The target is an EthD domain-containing protein from Agaricomycetes: MTIRLLCFIKRLPGVSFEDFDHHWKNTHGRLVMTLSPIVEGRIKYIQLHCNAQSNALLQSATLPVMAYDGIAEFHAETVEEVLEMFGSKEYQEKVAFDEAALGFDRMAVQVMVGESHIPEPATK

The starting design is an 86-residue minibinder: MKKRYRIGVMLYDPDNPFQPSETPLPDIVLELTDEEKEELKERLAEEGIPVEVIDDDGLAAKLVYELSRKVLPDGRVIPVAIRRLR

Predicted complex (target, then binder):
């Protein structure tokens, strides 16, 4: 059974979404992809990038849109594997330093863990 | 050419990686020439760091991390904000 750990992230004040989005996709995310647990397939890393046009449409429909710029997802067998990766020397040496260049707000991060479930259709 | 950076830092706790330390640390100002950037890239590549994806801001942040590791090997210092000066 696979857990999904979601990190809701947003940029620091003064960082444009375009710069944040580009750096996260092309630099920071590629550094994350070099981590041993991810290269070895024990943790799967996925980025969800906010679509500003679609979020604006949801707001015009009066839906409560979250004020985050994206979600970093980590899929693993256990939460402990993901936490161990975050605390590892490898993470510190390859990834963590680039947080300054990415410009995300560490104080605004929120996290949740869940598991996917697809319900069976109702019987007729 | 020489570029100057101001880099905000914090103490890192592996058991609580997203919470800031209560201990405030002063910003670090550093300068990097093009030659120093290339020397840093070569050293990092030898250590297995994927330097081809790191931009100039990331290099400056990485240098702060590397220097701080020499002073506080167990009390890790993380760059968390960067501003180019001049």
């Amino acid at each position: 059974m696979t857990i999904r750990l979601l990190c809701f992230i947003k940029r620091l004040p003064g960082v444009s979404f375009e710069d944040f989005d580009h750096h996260w996709k092309n630099t920071h995310g590629r550094l994350v992809m070099t981590l041993s647990p991810i290269v070895e397939g024990r943790i799967k890393y996925i980025q969800l990038h906010c679509n500003a046009q679609s979020n604006a449409l949801l707001q015009s429909a009066t839906l409560p849109v979250m004020a985050y710029d994206g979600i970093a997802e980590f899929h693993a067998e256990t939460v402990e594997e993901v936490l161990e990766m975050f605390g590892s020397k490898e993470y510190q040496e390859k990834v963590a330093f680039d947080e300054a260049a990415l410009g995300f707000d560490r104080m605004a991060v929120q996290v949740m863990v869940g598991e996917s479930h697809i319900p069976e259709p109702a019987t007729k | 050419m020489k570029k100057r950076y101001r880099i905000g830092v914090m103490l890192y706790d592996p058991d609580n990686p997203f919470q800031p330390s209560e201990t405030p640390l002063p910003d670090i100002v550093l300068e990097l020439t093009d030659e120093e950037k290339e020397e840093l890239k070569e050293r990092l590549a030898e250590e297995g760091i994927p330097v081809e994806v790191i931009d100039d801001d990331g290099l400056a942040a990485k240098l702060v991390y590397e220097l701080s590791r020499k002073v506080l090997p167990d009390g890790r210092v993380i760059p968390v904000a960067i501003r180019r000066l001049r």

The site is mostly helical. One part includes the target's His23, Thr27, Arg30 and Leu31, and another runs from its Phe86 through Phe97 to Met107. The binder meets them with two loops, its second helix and two strands.

Every structure and outcome here is a model's prediction, a plausible guess rather than a measurement. Each variant edits the template, the best design so far, and is compared with it.

We begin with binder tyrosine 65 to asparagine and arginine 76 to leucine. Tyr65, on the second helix, lies against target Gln92 and Glu93, while Arg76, in a loop, has no steady partner. The calculation disfavors the pair. Asn65 shifts to target Phe97 and Leu76 reaches Gln92, perhaps too little to replace a broad aromatic ring.

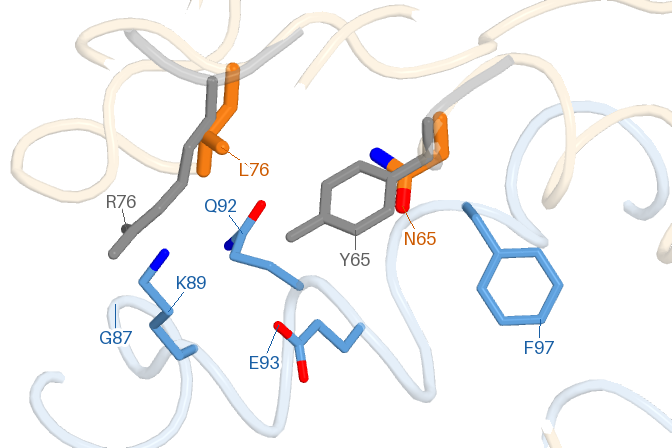
Tyrosine 65 to asparagine and arginine 76 to leucine near target Gln92, Glu93 and Phe97, with old side chains gray, new ones orange and target residues blue. In every panel, a dashed line is a polar contact in that particular model; only those that persist from model to model count as bonds in the text.

Next come phenylalanine 18 to tyrosine and aspartate 57 to asparagine. The binder's loop residue Phe18 touches target Phe86, and its helical Asp57 touches target Ala101. Predicted binding is about unchanged. Asn57 keeps its contact, but Tyr18 only grazes Phe86 and Arg106, and binder Tyr12 loses its hold on target Phe86 and Gln92. The template stays.

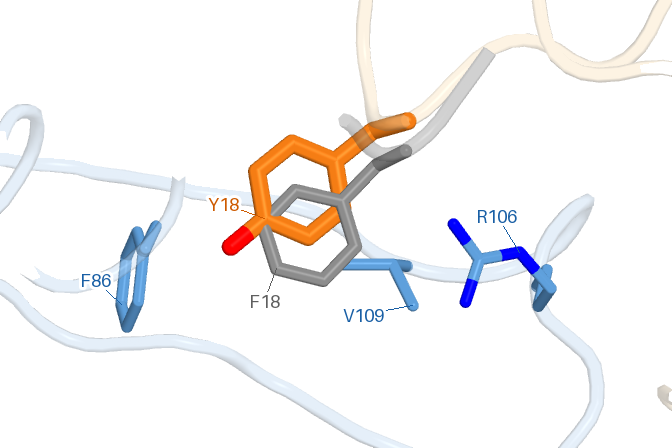
Phenylalanine 18 to tyrosine, with target Phe86, Arg106 and Val109.

Another variant pairs phenylalanine 18 to leucine, at the contact with target Phe86, with glycine 75 to valine, in a loop with no steady target contact. It is predicted to strengthen binding, and both edits enter the template. Leu18 holds Phe86, binder Pro17 gains target Gly87, and binder Ile78 gains target Arg106. A smaller hydrophobic group may let the loop settle, though Val75 could contribute indirectly.

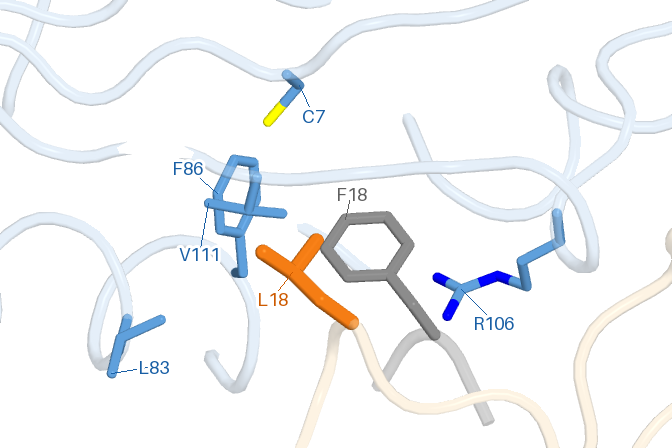
Phenylalanine 18 to leucine, with target Leu83, Phe86 and Val111.

Now take lysine 62 to arginine with isoleucine 82 to tyrosine. Binder Lys62, on the second helix, touches target Phe97 and forms both a salt bridge and a backbone hydrogen bond with Glu93. Ile82, on the third strand, meets target Ala100. By the model, this variant is far less likely to bind, and it cannot be placed reliably. The charge is preserved, so added bulk at either position is a possible cause.

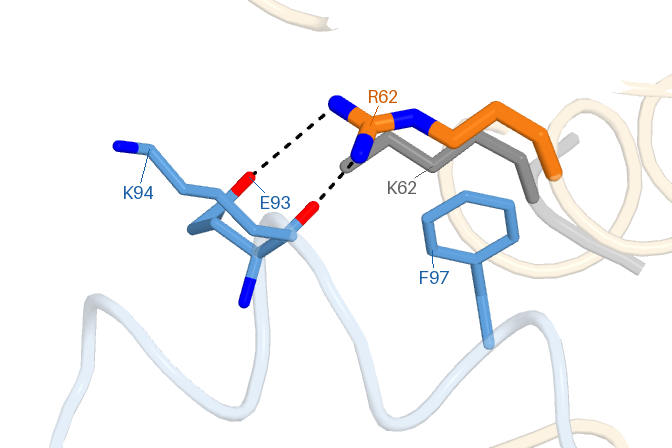
Lysine 62 to arginine, with target Glu93, Lys94 and Phe97.

Proline 20 to serine and valine 53 to aspartate alter both contact loops. Binder Pro20 rests on target Met107, while Val53 lies against target Arg30 and Leu31 and hydrogen bonds through its backbone to Thr27. The calculation strongly disfavors this variant and finds no dependable arrangement. Both edits make a nonpolar contact polar, and either could be responsible.

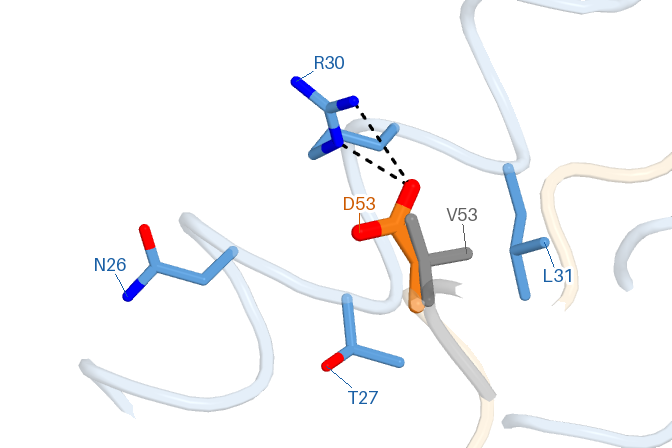
Valine 53 to aspartate, with target Thr27, Arg30 and Leu31.

Lysine 62 to glutamate and tyrosine 65 to lysine change two binder residues that hydrogen bond to target Glu93. Predicted binding weakens sharply, leaving the pose uncertain. Glu62 would put a negative charge where the salt bridge was, and Lys65 lacks the ring that covered Gln92 and Glu93.

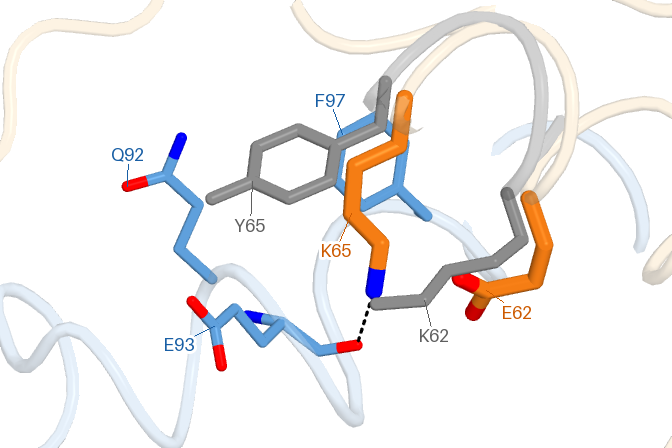
Tyrosine 65 to lysine and lysine 62 to glutamate, with target Gln92, Glu93 and Phe97.

Valine 53 to aspartate, beside target Arg30 and Leu31, is also tried with leucine 67 to serine, a helix position with no steady target contact. The model rates binding much less likely. Asp53 keeps the Thr27 hydrogen bond and forms a salt bridge with Arg30, but loses Leu31. The charge pair may be a poor trade for hydrophobic contact, and Ser67 may also destabilize the binder.

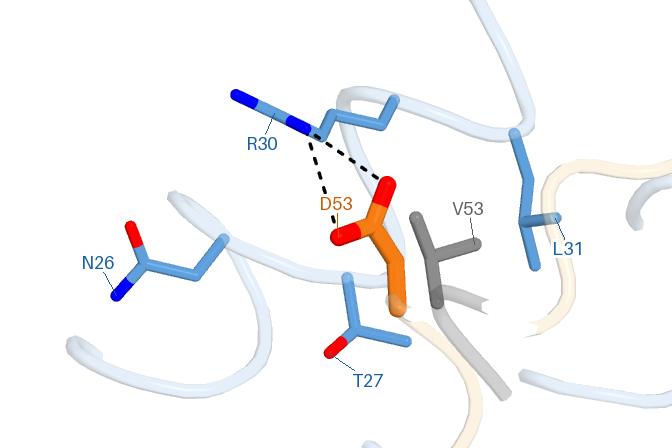
Valine 53 to aspartate, with target Asn26, Thr27, Arg30 and Leu31.

Consider leucine 18 to valine with alanine 81 to phenylalanine. Binder Leu18 touches target Phe86, and Ala81, on the third strand, skims target Leu12 and Ala100. This pair is heavily disfavored by the calculation. Val18 loses Phe86, Phe81 gains nothing, and binder Met10, Pro17 and Ile78 each lose a contact. Valine may be too short to seat the loop.

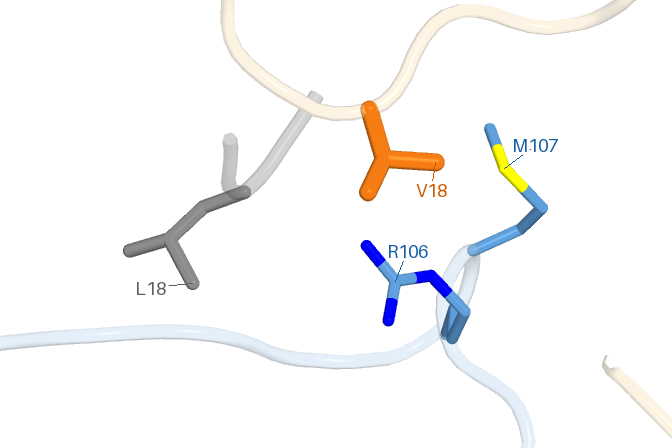
Leucine 18 to valine near target Arg106 and Met107, with the old binder laid onto the new pose.

The next edits are proline 17 to tyrosine and arginine 76 to glutamine. Binder Pro17 touches target Phe86 and Gly87, and its backbone hydrogen bonds to Arg106. In this template, binder Arg76 hydrogen bonds to target Gln92. The pair is predicted to weaken binding. Tyr17 adds contacts with target Tyr91, Ala96 and Glu99, but Gln76 only brushes Gln92, and binder Tyr12 loses its hydrogen bond to Phe86. Proline's rigidity may be worth more than the extra contacts.

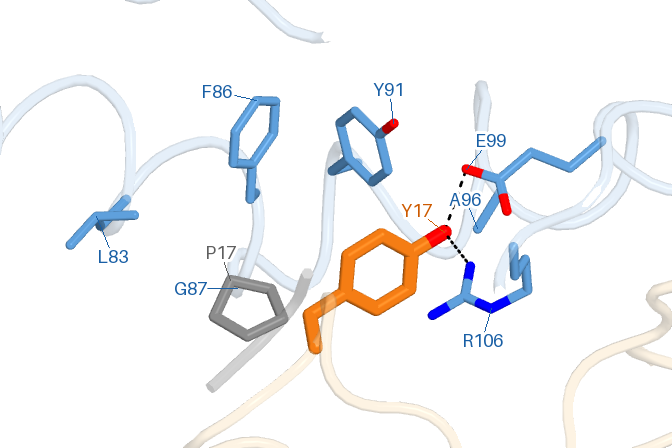
Proline 17 to tyrosine, with target Phe86, Tyr91, Glu99 and Arg106.

Aspartate 57 to asparagine returns, now with alanine 81 to serine. Binder Asp57 touches target Ala101, and Ala81 lightly meets target Leu12 and Ala100. The calculation favors this variant, which becomes the template. The contacts are unchanged and do not explain the gain. Removing a charge near the target's acidic Asp98 might help, although the earlier variant with Asn57 made no difference overall.

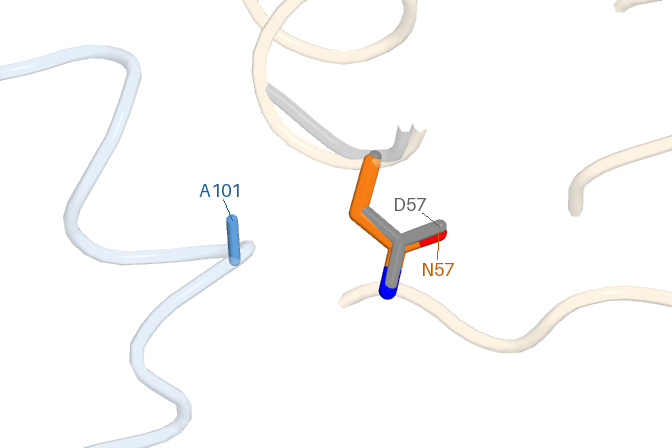
Aspartate 57 to asparagine, with target Ala101.

Leucine 18 to serine and valine 53 to histidine replace the binder residues against target Phe86 and against Arg30 and Leu31, respectively. The variant is less likely to bind, by the model. Ser18 has no steady partner, and His53 keeps both neighbors but loses the backbone bond to Thr27. Binder Met10 and Tyr12 also lose contacts, suggesting that the first loop loosens.

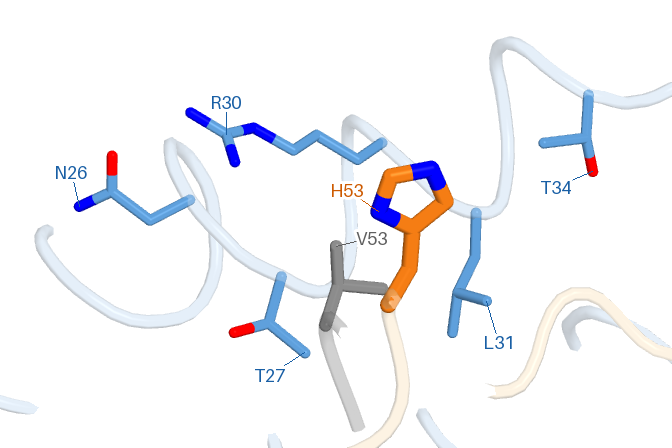
Valine 53 to histidine, with target Thr27, Arg30, Leu31 and Thr34.

Then come glycine 58 to lysine and arginine 76 to valine. Binder Gly58, on the second helix, just reaches target Phe97, Asp98 and Ala101, while Arg76 hydrogen bonds to target Gln92. Predicted binding falls steeply, and no trustworthy complex emerges. There may be no room for lysine where the helix passes so close, though Val76 cannot be excluded as a cause.

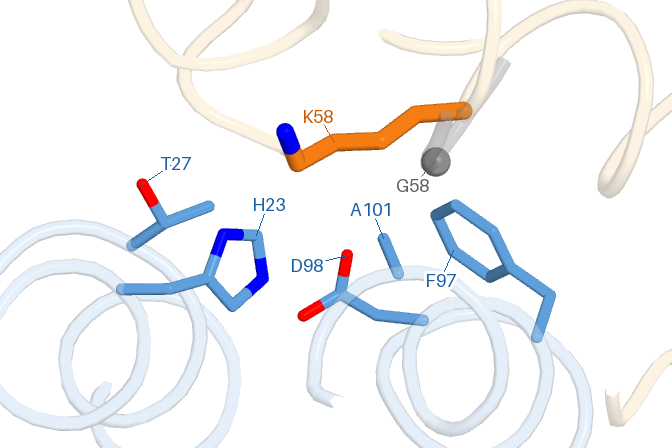
Glycine 58 to lysine, with target His23, Phe97, Asp98 and Ala101.

Leucine 67 to isoleucine changes a binder residue with no steady target contact, and arginine 76 to serine changes the partner of target Gln92. Together they are predicted to strengthen binding, and both are carried forward. Ile67 stays off the interface and Ser76 hardly meets Gln92. Binder Lys62 loses its salt bridge to target Glu93, and Tyr65 its hydrogen bond there. The contacts do not account for the gain, but these polar links appear dispensable.

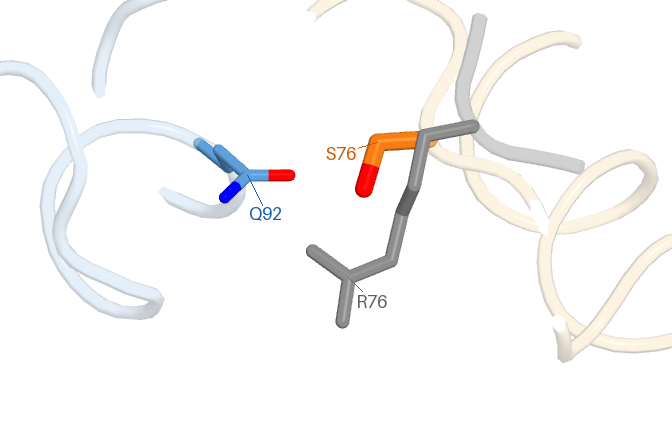
Arginine 76 to serine, with target Gln92.

Isoleucine 54 to threonine and proline 79 to alanine both border target Phe97. Binder Ile54 reaches it from a loop, also touching target Leu31, and Pro79 from the third strand. The calculation strongly disfavors the pair. Thr54 makes no steady contact and Ala79 only grazes the ring, so lost hydrophobic cover is the likely cost.

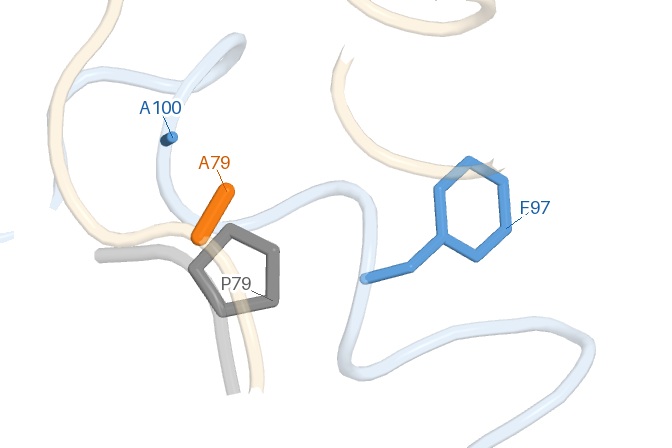
Proline 79 to alanine, with target Phe97 and Ala100.

Valine 53 to aspartate is then combined with proline 79 to alanine, changing the binder's contacts with target Arg30, Leu31 and Phe97. Binding is predicted to be much weaker. Asp53 again trades Leu31 for a salt bridge with Arg30, and Ala79 leaves Phe97. The new charge pair apparently cannot offset these losses.

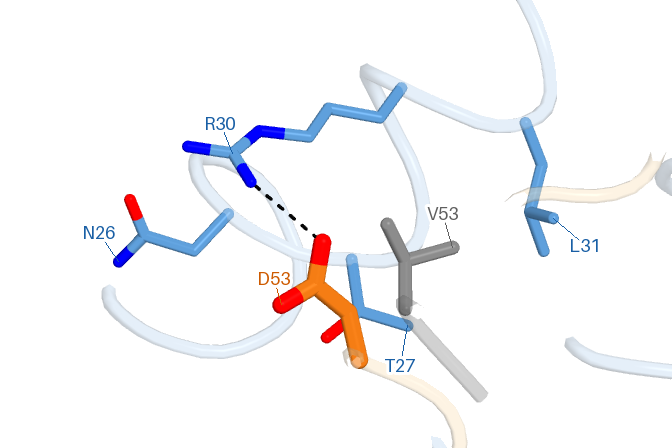
Valine 53 to aspartate, with target Thr27, Arg30 and Leu31.

Leucine 18 to phenylalanine comes with valine 53 to methionine. Binder Leu18 now touches target Phe86 and Val111, and Val53 still meets Arg30 and Leu31. The model finds this variant far less likely to bind. Phe18 keeps Phe86 but exchanges Val111 for Phe104 and Arg106, while Met53 loses Leu31. Both remain hydrophobic, so shape probably matters too.

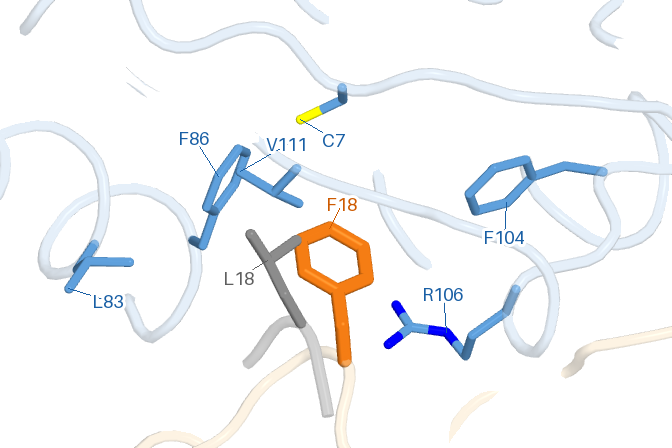
Leucine 18 to phenylalanine, with target Phe86, Phe104, Arg106 and Val111.

The best design carries Leu18, Asn57, Ile67, Val75, Ser76 and Ser81. The calculation favors it greatly over the start and is confident in its interface.

Its sequence is: MKKRYRIGVMLYDPDNPLQPSETPLPDIVLELTDEEKEELKERLAEEGIPVEVIDDNGLAAKLVYEISRKVLPDVSVIPVSIRRLR

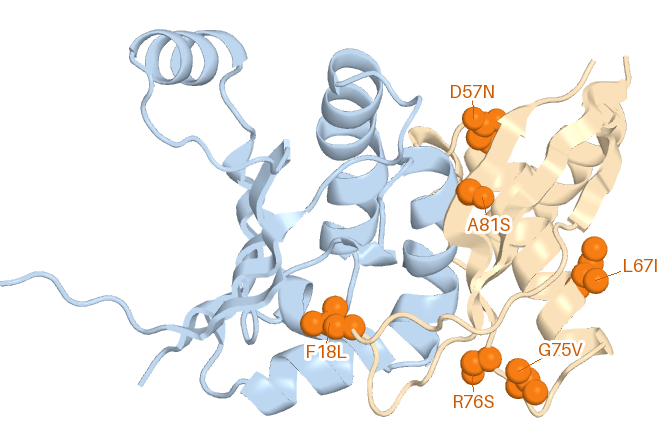
The final complex, with the target pale blue, the binder pale orange and side chains that differ from the start as orange spheres.

The predictions favor well-fitted hydrophobic contacts on this target, though paired edits leave individual credit uncertain. Target Phe86 and Val111 suit a leucine at binder position 18, flanked by prolines at 17 and 20. Target Leu31 suits compact, branched Val53 and Ile54, and target Phe97 is covered by binder Ile54, Ala61, Lys62 and Pro79. Binder Tyr65 supplies a ring against target Gln92 and Glu93. Hydrogen bonds involving backbone atoms hold target Thr27, Phe86, Glu93 and Arg106.

Around this core, the model favors designs with neutral Asn57, glycine at 58 and small serines at 76 and 81. It disfavors variants that add bulk at 58, 81 or 82, put a negative charge at 62, or give up nonpolar contact at 18, 53, 54 or 79, even in return for a salt bridge.